Fitting an antibody Fv to a Zf-HC2 domain protein

A site that mixes greasy and charged side chains poses two problems: a binder must bury the hydrocarbon while leaving the charges either paired or in water. The Zf-HC2 domain-containing protein of a Betaproteobacteria bacterium offered such a site, with leucines and isoleucines among lysines and arginines. Binding was never measured; every structure and effect described here came from prediction.

Target sequence: MKLKLTCKEAGRLISEGLDRKLSLPQRIALRLHLTICDACTRINAQFRFLRRAALRYPGPERDGGES

Starting Fv: VH: EVQLVESGGGLVQPGGSLRLSCAASGYISDDYSIHWVRQAPGKGLEWIGGIDIEYGSTIFSPKFKGRFTISADTSKNTAYLQMNSLRAEDTAVYYCARLDFTKGFDYWGQGTLVTVSS VL: DIQMTQSPSSLSASVGDRVTITCRASSSVSSVPVHWYQQKPGKAPKLLIYSTSNLQSGVPSRFSGSRSGTDFTLTISSLQPEDFATYYCQQISLDNLPITFGQGTKVEIK

Co-folded model of the target and the binder:
């Protein structure tokens, strides 16, 4: 198994990881890359921040009677 | 609190098979995985492989892939190590341990002894 | 595969001594943090130091970790009777063996 990622490969994994759980080898490889690449670490933090912001955006308001 | 308890060790003949269990309690997070590490008598620590119990994704040392498999039962929060075609050199204490990607192996079980002998 | 090279393999020391154990990583470019474990006979390993220099909860401050290049060092500033044990370093490697331990350093009473 190869754990060395390019920044392009790391970026793809960061994006995929926003929507689904990465495989265990992918998570280990990404974490290794993030320990040595400050740019990808900043990109990962930015994407996670933006994802959390998007999830807090209110969708169409539900009728108040569902409770 | 996190607790890991191994079971299933014992005496087995060469060529035999054995399944070890690692029951995890207090383990609630998708940031951790459960790994098997063995230690032959008088020797150092040797990593075998690991699993994310919830999703079943595994990672293996190339040395053990093929003879050993790792699986999980999510409903029991338990990981398993299936060992086949056992040899005398597989005699060791087998530990399970939780991998925290930031801290390494922060919780360990007590270990279970596997003895492969005629 | 290239492994963590741990030295010395054993040492003898007296209570109160300063003890230094070194692990050398296989790659100078990895910058990957190293974790340290203590193991006493018949017991499971116990995490001491994580991410090169951080003490795990409950670990006495006489233990410290540091790095210079690819050399990682565990130091016990004043050896105590309970510190006689075997010590292991551990790294997640960029090579094809993703998790590796050093071979161990046994610290014995002189």
């Amino acid at each position: 198994m190869k754990l060395k990622l390019t920044c392009k490969e790391a970026g793809r994994l960061i994006s995929e990881g926003l929507d689904r759980k990465l495989s265990l080898p992918q998570r280990i490889a990404l974490r290794l890359h993030l320990t040595i690449c400050d740019a990808c670490t900043r990109i990962n933090a930015q994407f996670r921040f933006l994802r959390r912001a998007a999830l807090r955006y209110p969708g169409p308001e539900r009728d108040g009677g569902e409770s | 609190e996190v607790q890991l308890v191994e079971s299933g060790g014992g005496l087995v003949q060469p060529g035999g098979s054995l399944r070890l269990s690692c029951a995890a309690s207090g383990y609630i997070s998708d940031d951790y995985s459960i790994h098997w590490v063995r230690q032959a008598p008088g020797k150092g620590l040797e990593w075998i492989g690991g699993i994310d119990i919830e999703y079943g994704s595994t990672i293996f040392s190339p040395k053990f892939k093929g003879r050993f498999t790792i699986s999980a039962d999510t409903s029991k929060n338990t990981a398993y190590l299936q060992m086949n075609s056992l040899r005398a050199e597989d005699t060791a204490v087998y530990y399970c341990a939780r991998l925290d990607f930031t801290k390494g192996f922060d919780y360990w079980g007590q270990g279970t002894l596997v003895t492969v002998s005629s | 595969d290239i492994q963590m090279t741990q030295s010395p393999s054993s040492l003898s020391a007296s209570v109160g001594d300063r003890v230094t154990i070194t692990c050398r990583a296989s790659s100078s470019v990895s910058s990957v943090p190293v974790h340290w474990y203590q193991q006493k006979p018949g017991k499971a390993p116990k995490l001491l130091i994580y991410s090169t220099s951080n003490l795990q909860s409950g670990v006495p401050s006489r233990f410290s970790g540091s790095r210079s290049g690819t050399d990682f060092t565990l130091t016990i500033s004043s050896l105590q009777p309970e510190d006689f044990a075997t010590y292991y370093c551990q790294q997640i490697s960029l090579d094809n063996l993703p998790i590796t331990f050093g071979q161990g350093t046994k610290v014995e009473i002189k």

Residues are numbered sequentially along each chain, and the antibody's are marked heavy or light. Each mutant was made from, and compared with, the best design so far, called the parent.

The first mutant was heavy Asp52→Met + Thr102→Asp. Heavy Asp52, in CDR-H2, had formed salt bridges with target Lys21 and Arg27, while heavy Thr102 had no stable contact. The mutant's predicted binding fell below the parent's, and no reliable pose emerged. Methionine cannot pair with those charges, a likely cost, although the two mutations were not separated.

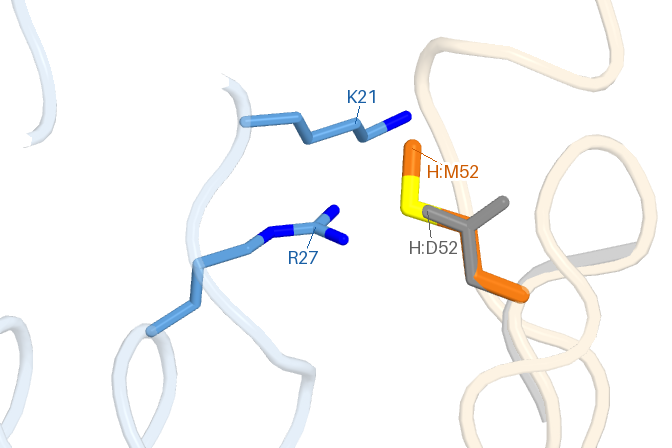
Heavy Asp52→Met on the parent's pose near target Lys21 and Arg27, with the old side chain gray, the new one orange and target residues blue. Dashes in these pictures mark polar contacts in a single prediction; the discussion ignores those that don't recur across predictions.

Heavy Ser33→Asp changed a CDR-H1 residue that lay against target Leu24. With it in the sequence, predicted affinity was lower. The pose was uncertain, but a carboxylate beside leucine would probably shed water without gaining a partner.

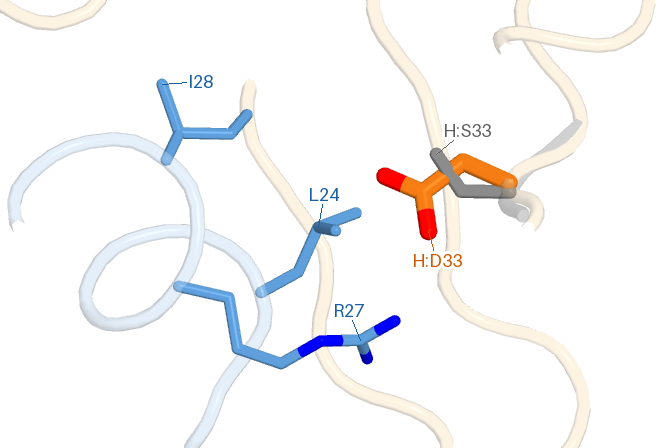
Heavy Ser33→Asp on the parent's pose, with target Leu24, Arg27 and Ile28.

Next came heavy Ser33→Gln + Phe101→Arg + light Ile92→Leu + Leu94→Ala. Besides the serine's contact with target Leu24, heavy Phe101 in CDR-H3 had covered target Leu24, Arg27, Ile28 and Arg31, and both light residues, in CDR-L3, had met target Leu32. This binder underperformed the parent in the model and lacked a dependable pose. Lost hydrophobic surface and an arginine facing arginines were both plausible causes.

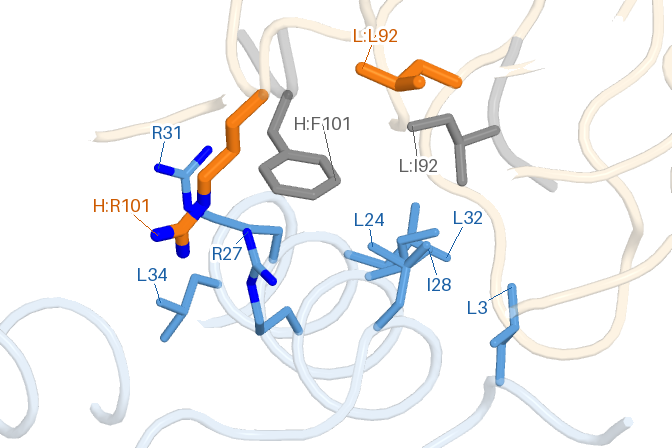
Heavy Phe101→Arg and light Ile92→Leu on the parent's pose, with target residues including Arg27, Ile28, Arg31 and Leu32.

Light Pro33→Asp replaced a CDR-L1 residue that only grazed target Thr35. The mutant was expected to hold the target less well than the parent. Its placement was unclear, and so faint a contact explained little; proline may have helped shape the loop.

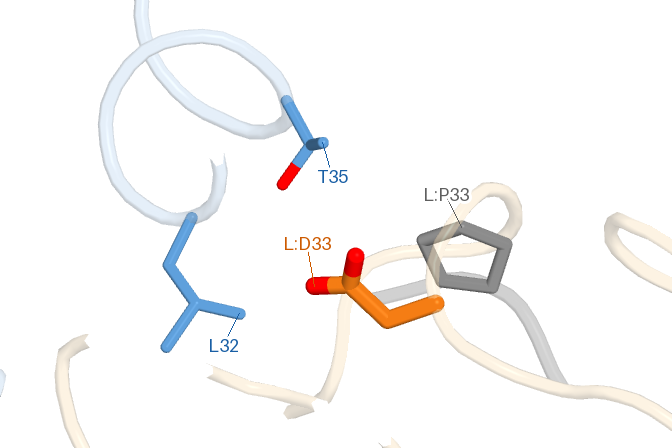
Light Pro33→Asp on the parent's pose, with target Leu32 and Thr35.

Light Ser31→Lys altered another CDR-L1 residue, which had just brushed target Ile36. Placed in the parent, it shifted predicted binding favorably. The lysine packed against that isoleucine, probably using its methylene chain to span a gap that serine could not. This mutant became the parent.

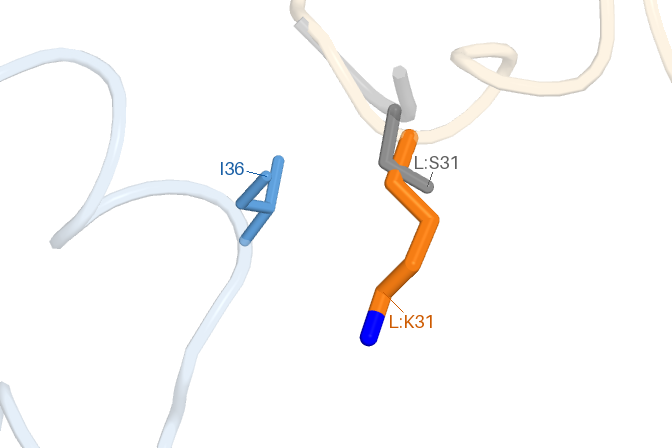
Light Ser31→Lys beside target Ile36.

In heavy Ser57→Tyr + light Asn96→Tyr, the serine had nestled against target Ser23 and Leu24 and hydrogen-bonded to the latter's backbone, while the asparagine had scarcely reached target Met1. By prediction, the mutant bound far worse, with no trustworthy pose. Tyrosine could hardly reproduce serine's short-range bond, though either ring may have contributed.

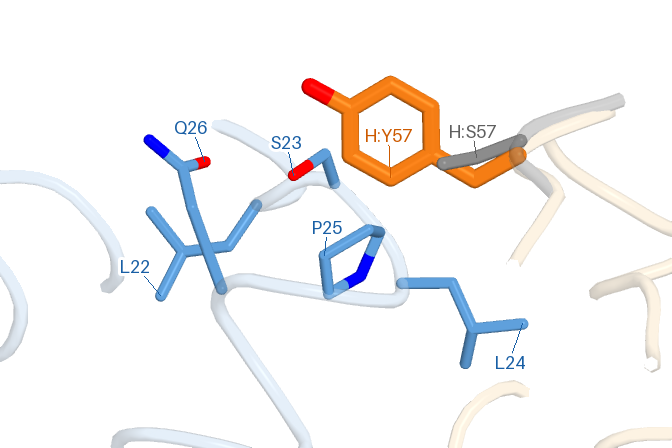
Heavy Ser57→Tyr on the parent's pose, with target residues Leu22 through Gln26.

Heavy Gly50→Ser + Asp52→Ser + light Lys31→Arg + Leu94→Val changed, respectively, a marginal contact with target Leu24, the two salt bridges, and packing on target Ile36 and Leu32. The mutant's computed binding fell far short of the parent's. It had no settled pose and no single cause could be assigned, but removal of heavy Asp52 again accompanied a loss.

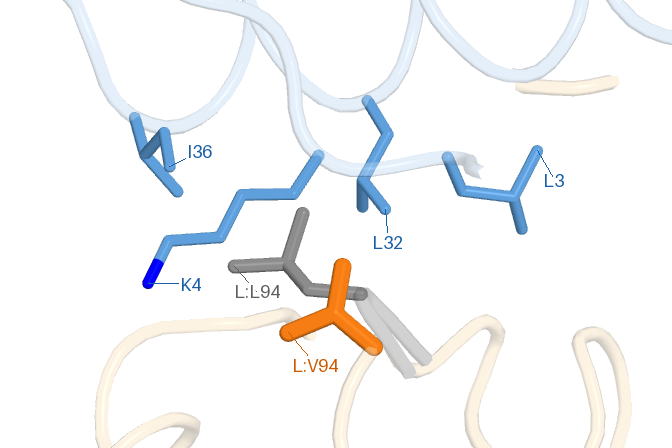
Light Leu94→Val on the parent's pose, with target Leu3, Lys4, Leu32 and Ile36.

Heavy Ile59→Met concerned a CDR-H2 side chain touching target Met1, Leu24, Pro25 and Ile28. Once it was introduced, modelled affinity was lower, and the pose became doubtful. In this parent, flexible methionine may have fitted the patch less snugly than branched isoleucine.

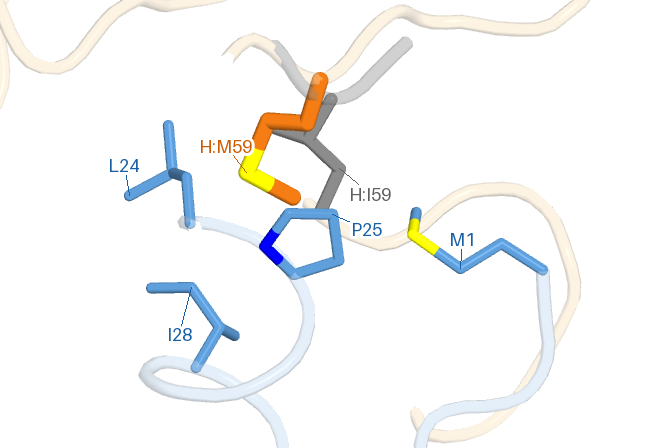
Heavy Ile59→Met with target Met1, Leu24, Pro25 and Ile28.

Light Leu97→Asp changed a CDR-L3 residue with no persistent target contact. The binder bearing it was predicted to perform much like the parent. Aspartate found no steady partner either, presumably why the change mattered so little, and it was not kept.

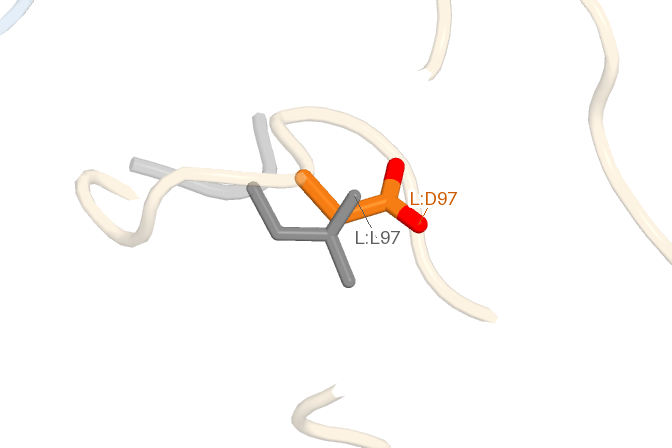
Light Leu97→Asp, with no target residue near enough to draw.

Heavy Ser33→Arg + Gly50→Glu + Phe101→Tyr + light Leu94→Phe followed. The serine and, faintly, the glycine had bordered target Leu24; heavy Phe101 had rested on target Ile28 and Arg31, and the leucine on target Leu32. The mutant was expected to hold the target far less well than the parent. No pose was secure, but two long charged side chains may have crowded the space around target Leu24.

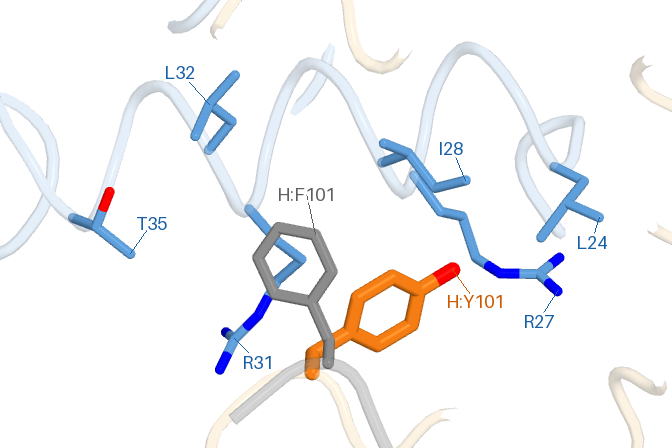
Heavy Phe101→Tyr on the parent's pose, with target residues including Ile28, Arg31 and Leu32.

In heavy Ile51→Val + Thr102→Val + light Pro33→Arg + Leu94→Tyr, the heavy residues had only skimmed target Leu24 and Arg31, respectively, whereas the light ones had packed against target Thr35 and Leu32. Together the mutations shifted predicted binding very unfavorably and left the pose unresolved. The bulkier light-chain residues were possible culprits, but neither was tested alone.

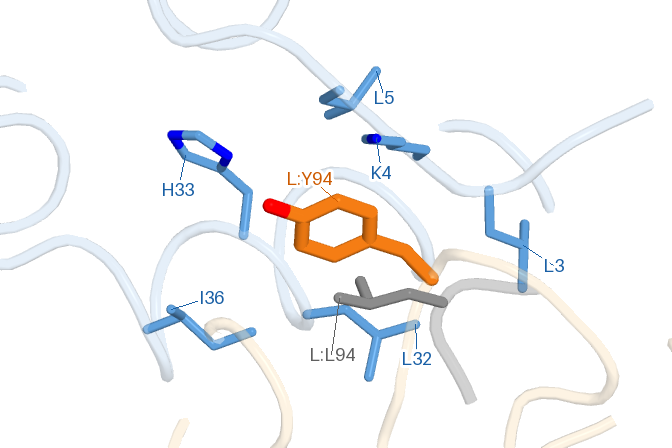
Light Leu94→Tyr with target residues including Leu3, Lys4, Leu32 and Ile36.

Heavy Ser57→Gly removed the side chain that sat against target Ser23 and Leu24, at the position bonded to the latter's backbone. The model had this mutant binding worse, without a firm pose. Taken with the tyrosine mutant, this suggested that the position needed a small hydrogen-bonding side chain, and that smallness alone was insufficient.

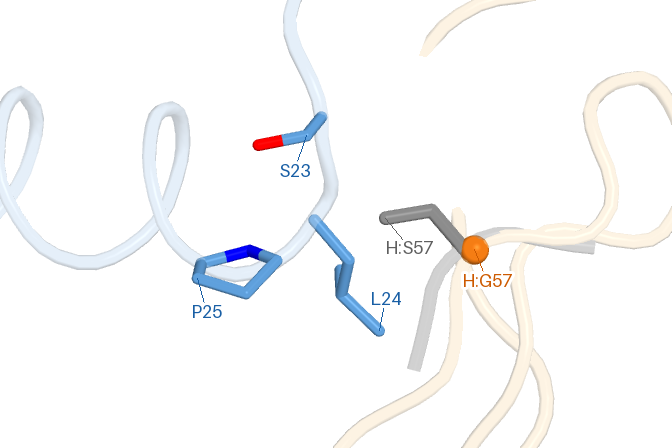
Heavy Ser57→Gly with target Ser23, Leu24 and Pro25.

Heavy Ser33→Asp was then tried in the parent carrying light Lys31, where the serine still contacted target Leu24. Its predicted binding again trailed the parent's. The pose remained uncertain, and the repeat supported the inference that charge was unwelcome beside this leucine.

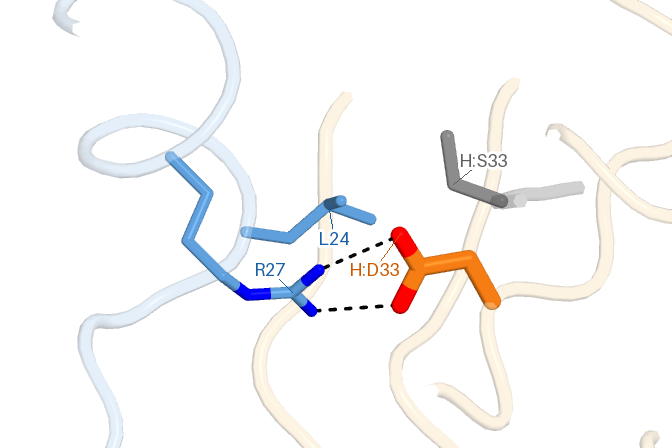
Heavy Ser33→Asp with target Leu24 and Arg27.

Another mutant combined heavy Thr58→Tyr + Ile59→Val + Phe101→Tyr + light Asp95→Arg. The threonine had grazed target Leu24 and Pro25, the isoleucine had covered both plus target Met1 and Ile28, and the phenylalanine had met target Ile28 and Arg31; the aspartate had no lasting contact. With these in place, computed affinity was much lower and no convincing pose appeared. Disturbed packing and added positive charge near a basic target could each have contributed.

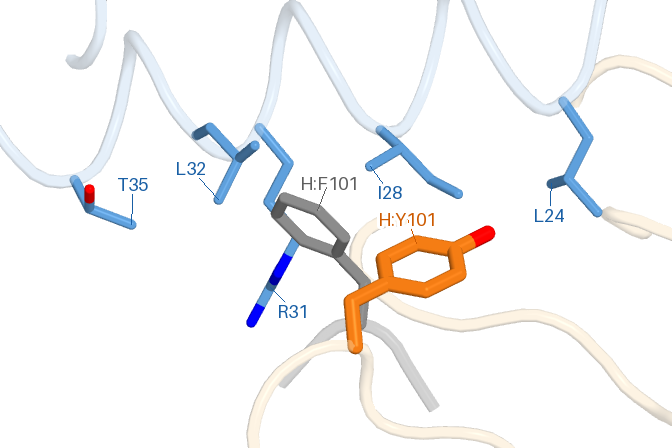
Heavy Phe101→Tyr with target residues including Ile28, Arg31 and Leu32.

Light Leu97→Asp + Pro98→Met paired a position that lacked steady contacts with a proline lying on target Met1 and Leu3. This binder outperformed the parent in the prediction. Light Asp97 now lay against target Lys2 and Leu3 and hydrogen-bonded to the Leu3 backbone. Light Met98 barely reached that leucine, but light Leu94 gained contact with it. Because the aspartate alone had been neutral, replacing proline probably let the loop rearrange and bring it into play. Both mutations were carried forward.

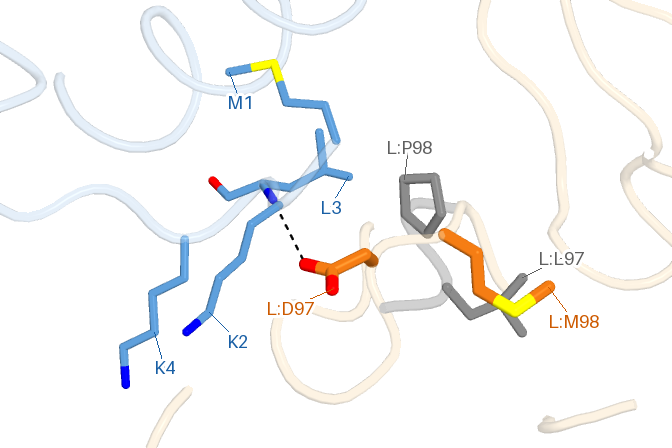
Light Leu97→Asp + Pro98→Met, with the old binder laid onto the new pose, beside target Met1, Lys2, Leu3 and Lys4.

Heavy Tyr55→Phe + Ile59→Met + light Val29→Asp + Leu94→Met was made in that new parent. The tyrosine had packed against target Lys21 and hydrogen-bonded to its backbone, and the isoleucine had touched target Leu24, Pro25 and Ile28. The valine had no regular contact, and the leucine had met target Leu3, Lys4 and Leu32. The mutant was expected to hold the target better than the parent, and all four mutations were retained.

Heavy Phe55 kept the packing without the hydrogen bond, heavy Met59 exchanged target Pro25 for Met1, light Met94 added target Ile36, and light Asp29 made no steady contact. Elsewhere, heavy Phe101 left target Leu24 and Arg27 and gained Leu32, heavy Thr102 hydrogen-bonded to target Arg31, light Ile92 reached target Ile28, and heavy Asp30 lost a salt bridge to target Lys21. Broader hydrophobic coverage may have outweighed the lost polar bonds, but no single mutation could be credited. Heavy Met59, unfavorable alone earlier, apparently depended on its surroundings.

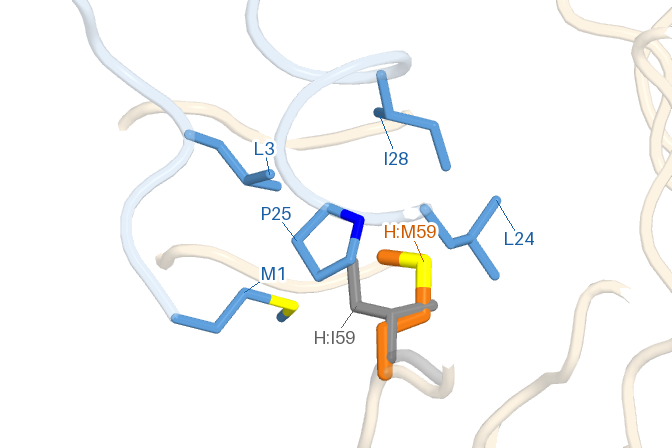
Heavy Ile59→Met with target Met1, Leu3, Leu24, Pro25 and Ile28.

That mutant was the best design overall, with a confidently modelled interface and predicted binding far better than the start's. It carried heavy Tyr55→Phe + Ile59→Met + light Val29→Asp + Ser31→Lys + Leu94→Met + Leu97→Asp + Pro98→Met.

Final Fv: VH: EVQLVESGGGLVQPGGSLRLSCAASGYISDDYSIHWVRQAPGKGLEWIGGIDIEFGSTMFSPKFKGRFTISADTSKNTAYLQMNSLRAEDTAVYYCARLDFTKGFDYWGQGTLVTVSS VL: DIQMTQSPSSLSASVGDRVTITCRASSSDSKVPVHWYQQKPGKAPKLLIYSTSNLQSGVPSRFSGSRSGTDFTLTISSLQPEDFATYYCQQISMDNDMITFGQGTKVEIK

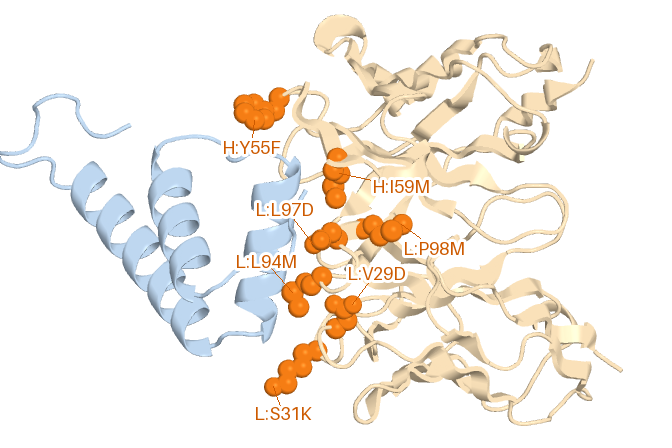
The final complex, with the target pale blue, the binder pale orange and side chains that differ from the start as orange spheres.

The predictions favored a hydrophobic center with polar anchors around it. Heavy Met59 and Phe101 and light Ile92 and Met94 supplied nonpolar cover for target Leu3, Leu24, Ile28, Leu32 and Ile36. Carboxylates met the basic rim, with heavy Asp52 pairing with target Lys21 and Arg27, and heavy Asp31 with target Arg31. Small serines at heavy 33 and 57 suited the surroundings of target Leu24, and light Asp97 bonded to the backbone of target Leu3 once the neighboring proline was replaced. Lysine was favored over serine at light 31, although its contact with target Ile36 was not evident in the final model.

The predictions disfavored charge at heavy 33, removal of the heavy Ser57 side chain, and aspartate in place of light Pro33. More tentatively, since these changes came only in combinations, they argued against replacing heavy Asp52 or Phe101 and against short or aromatic side chains at light 94.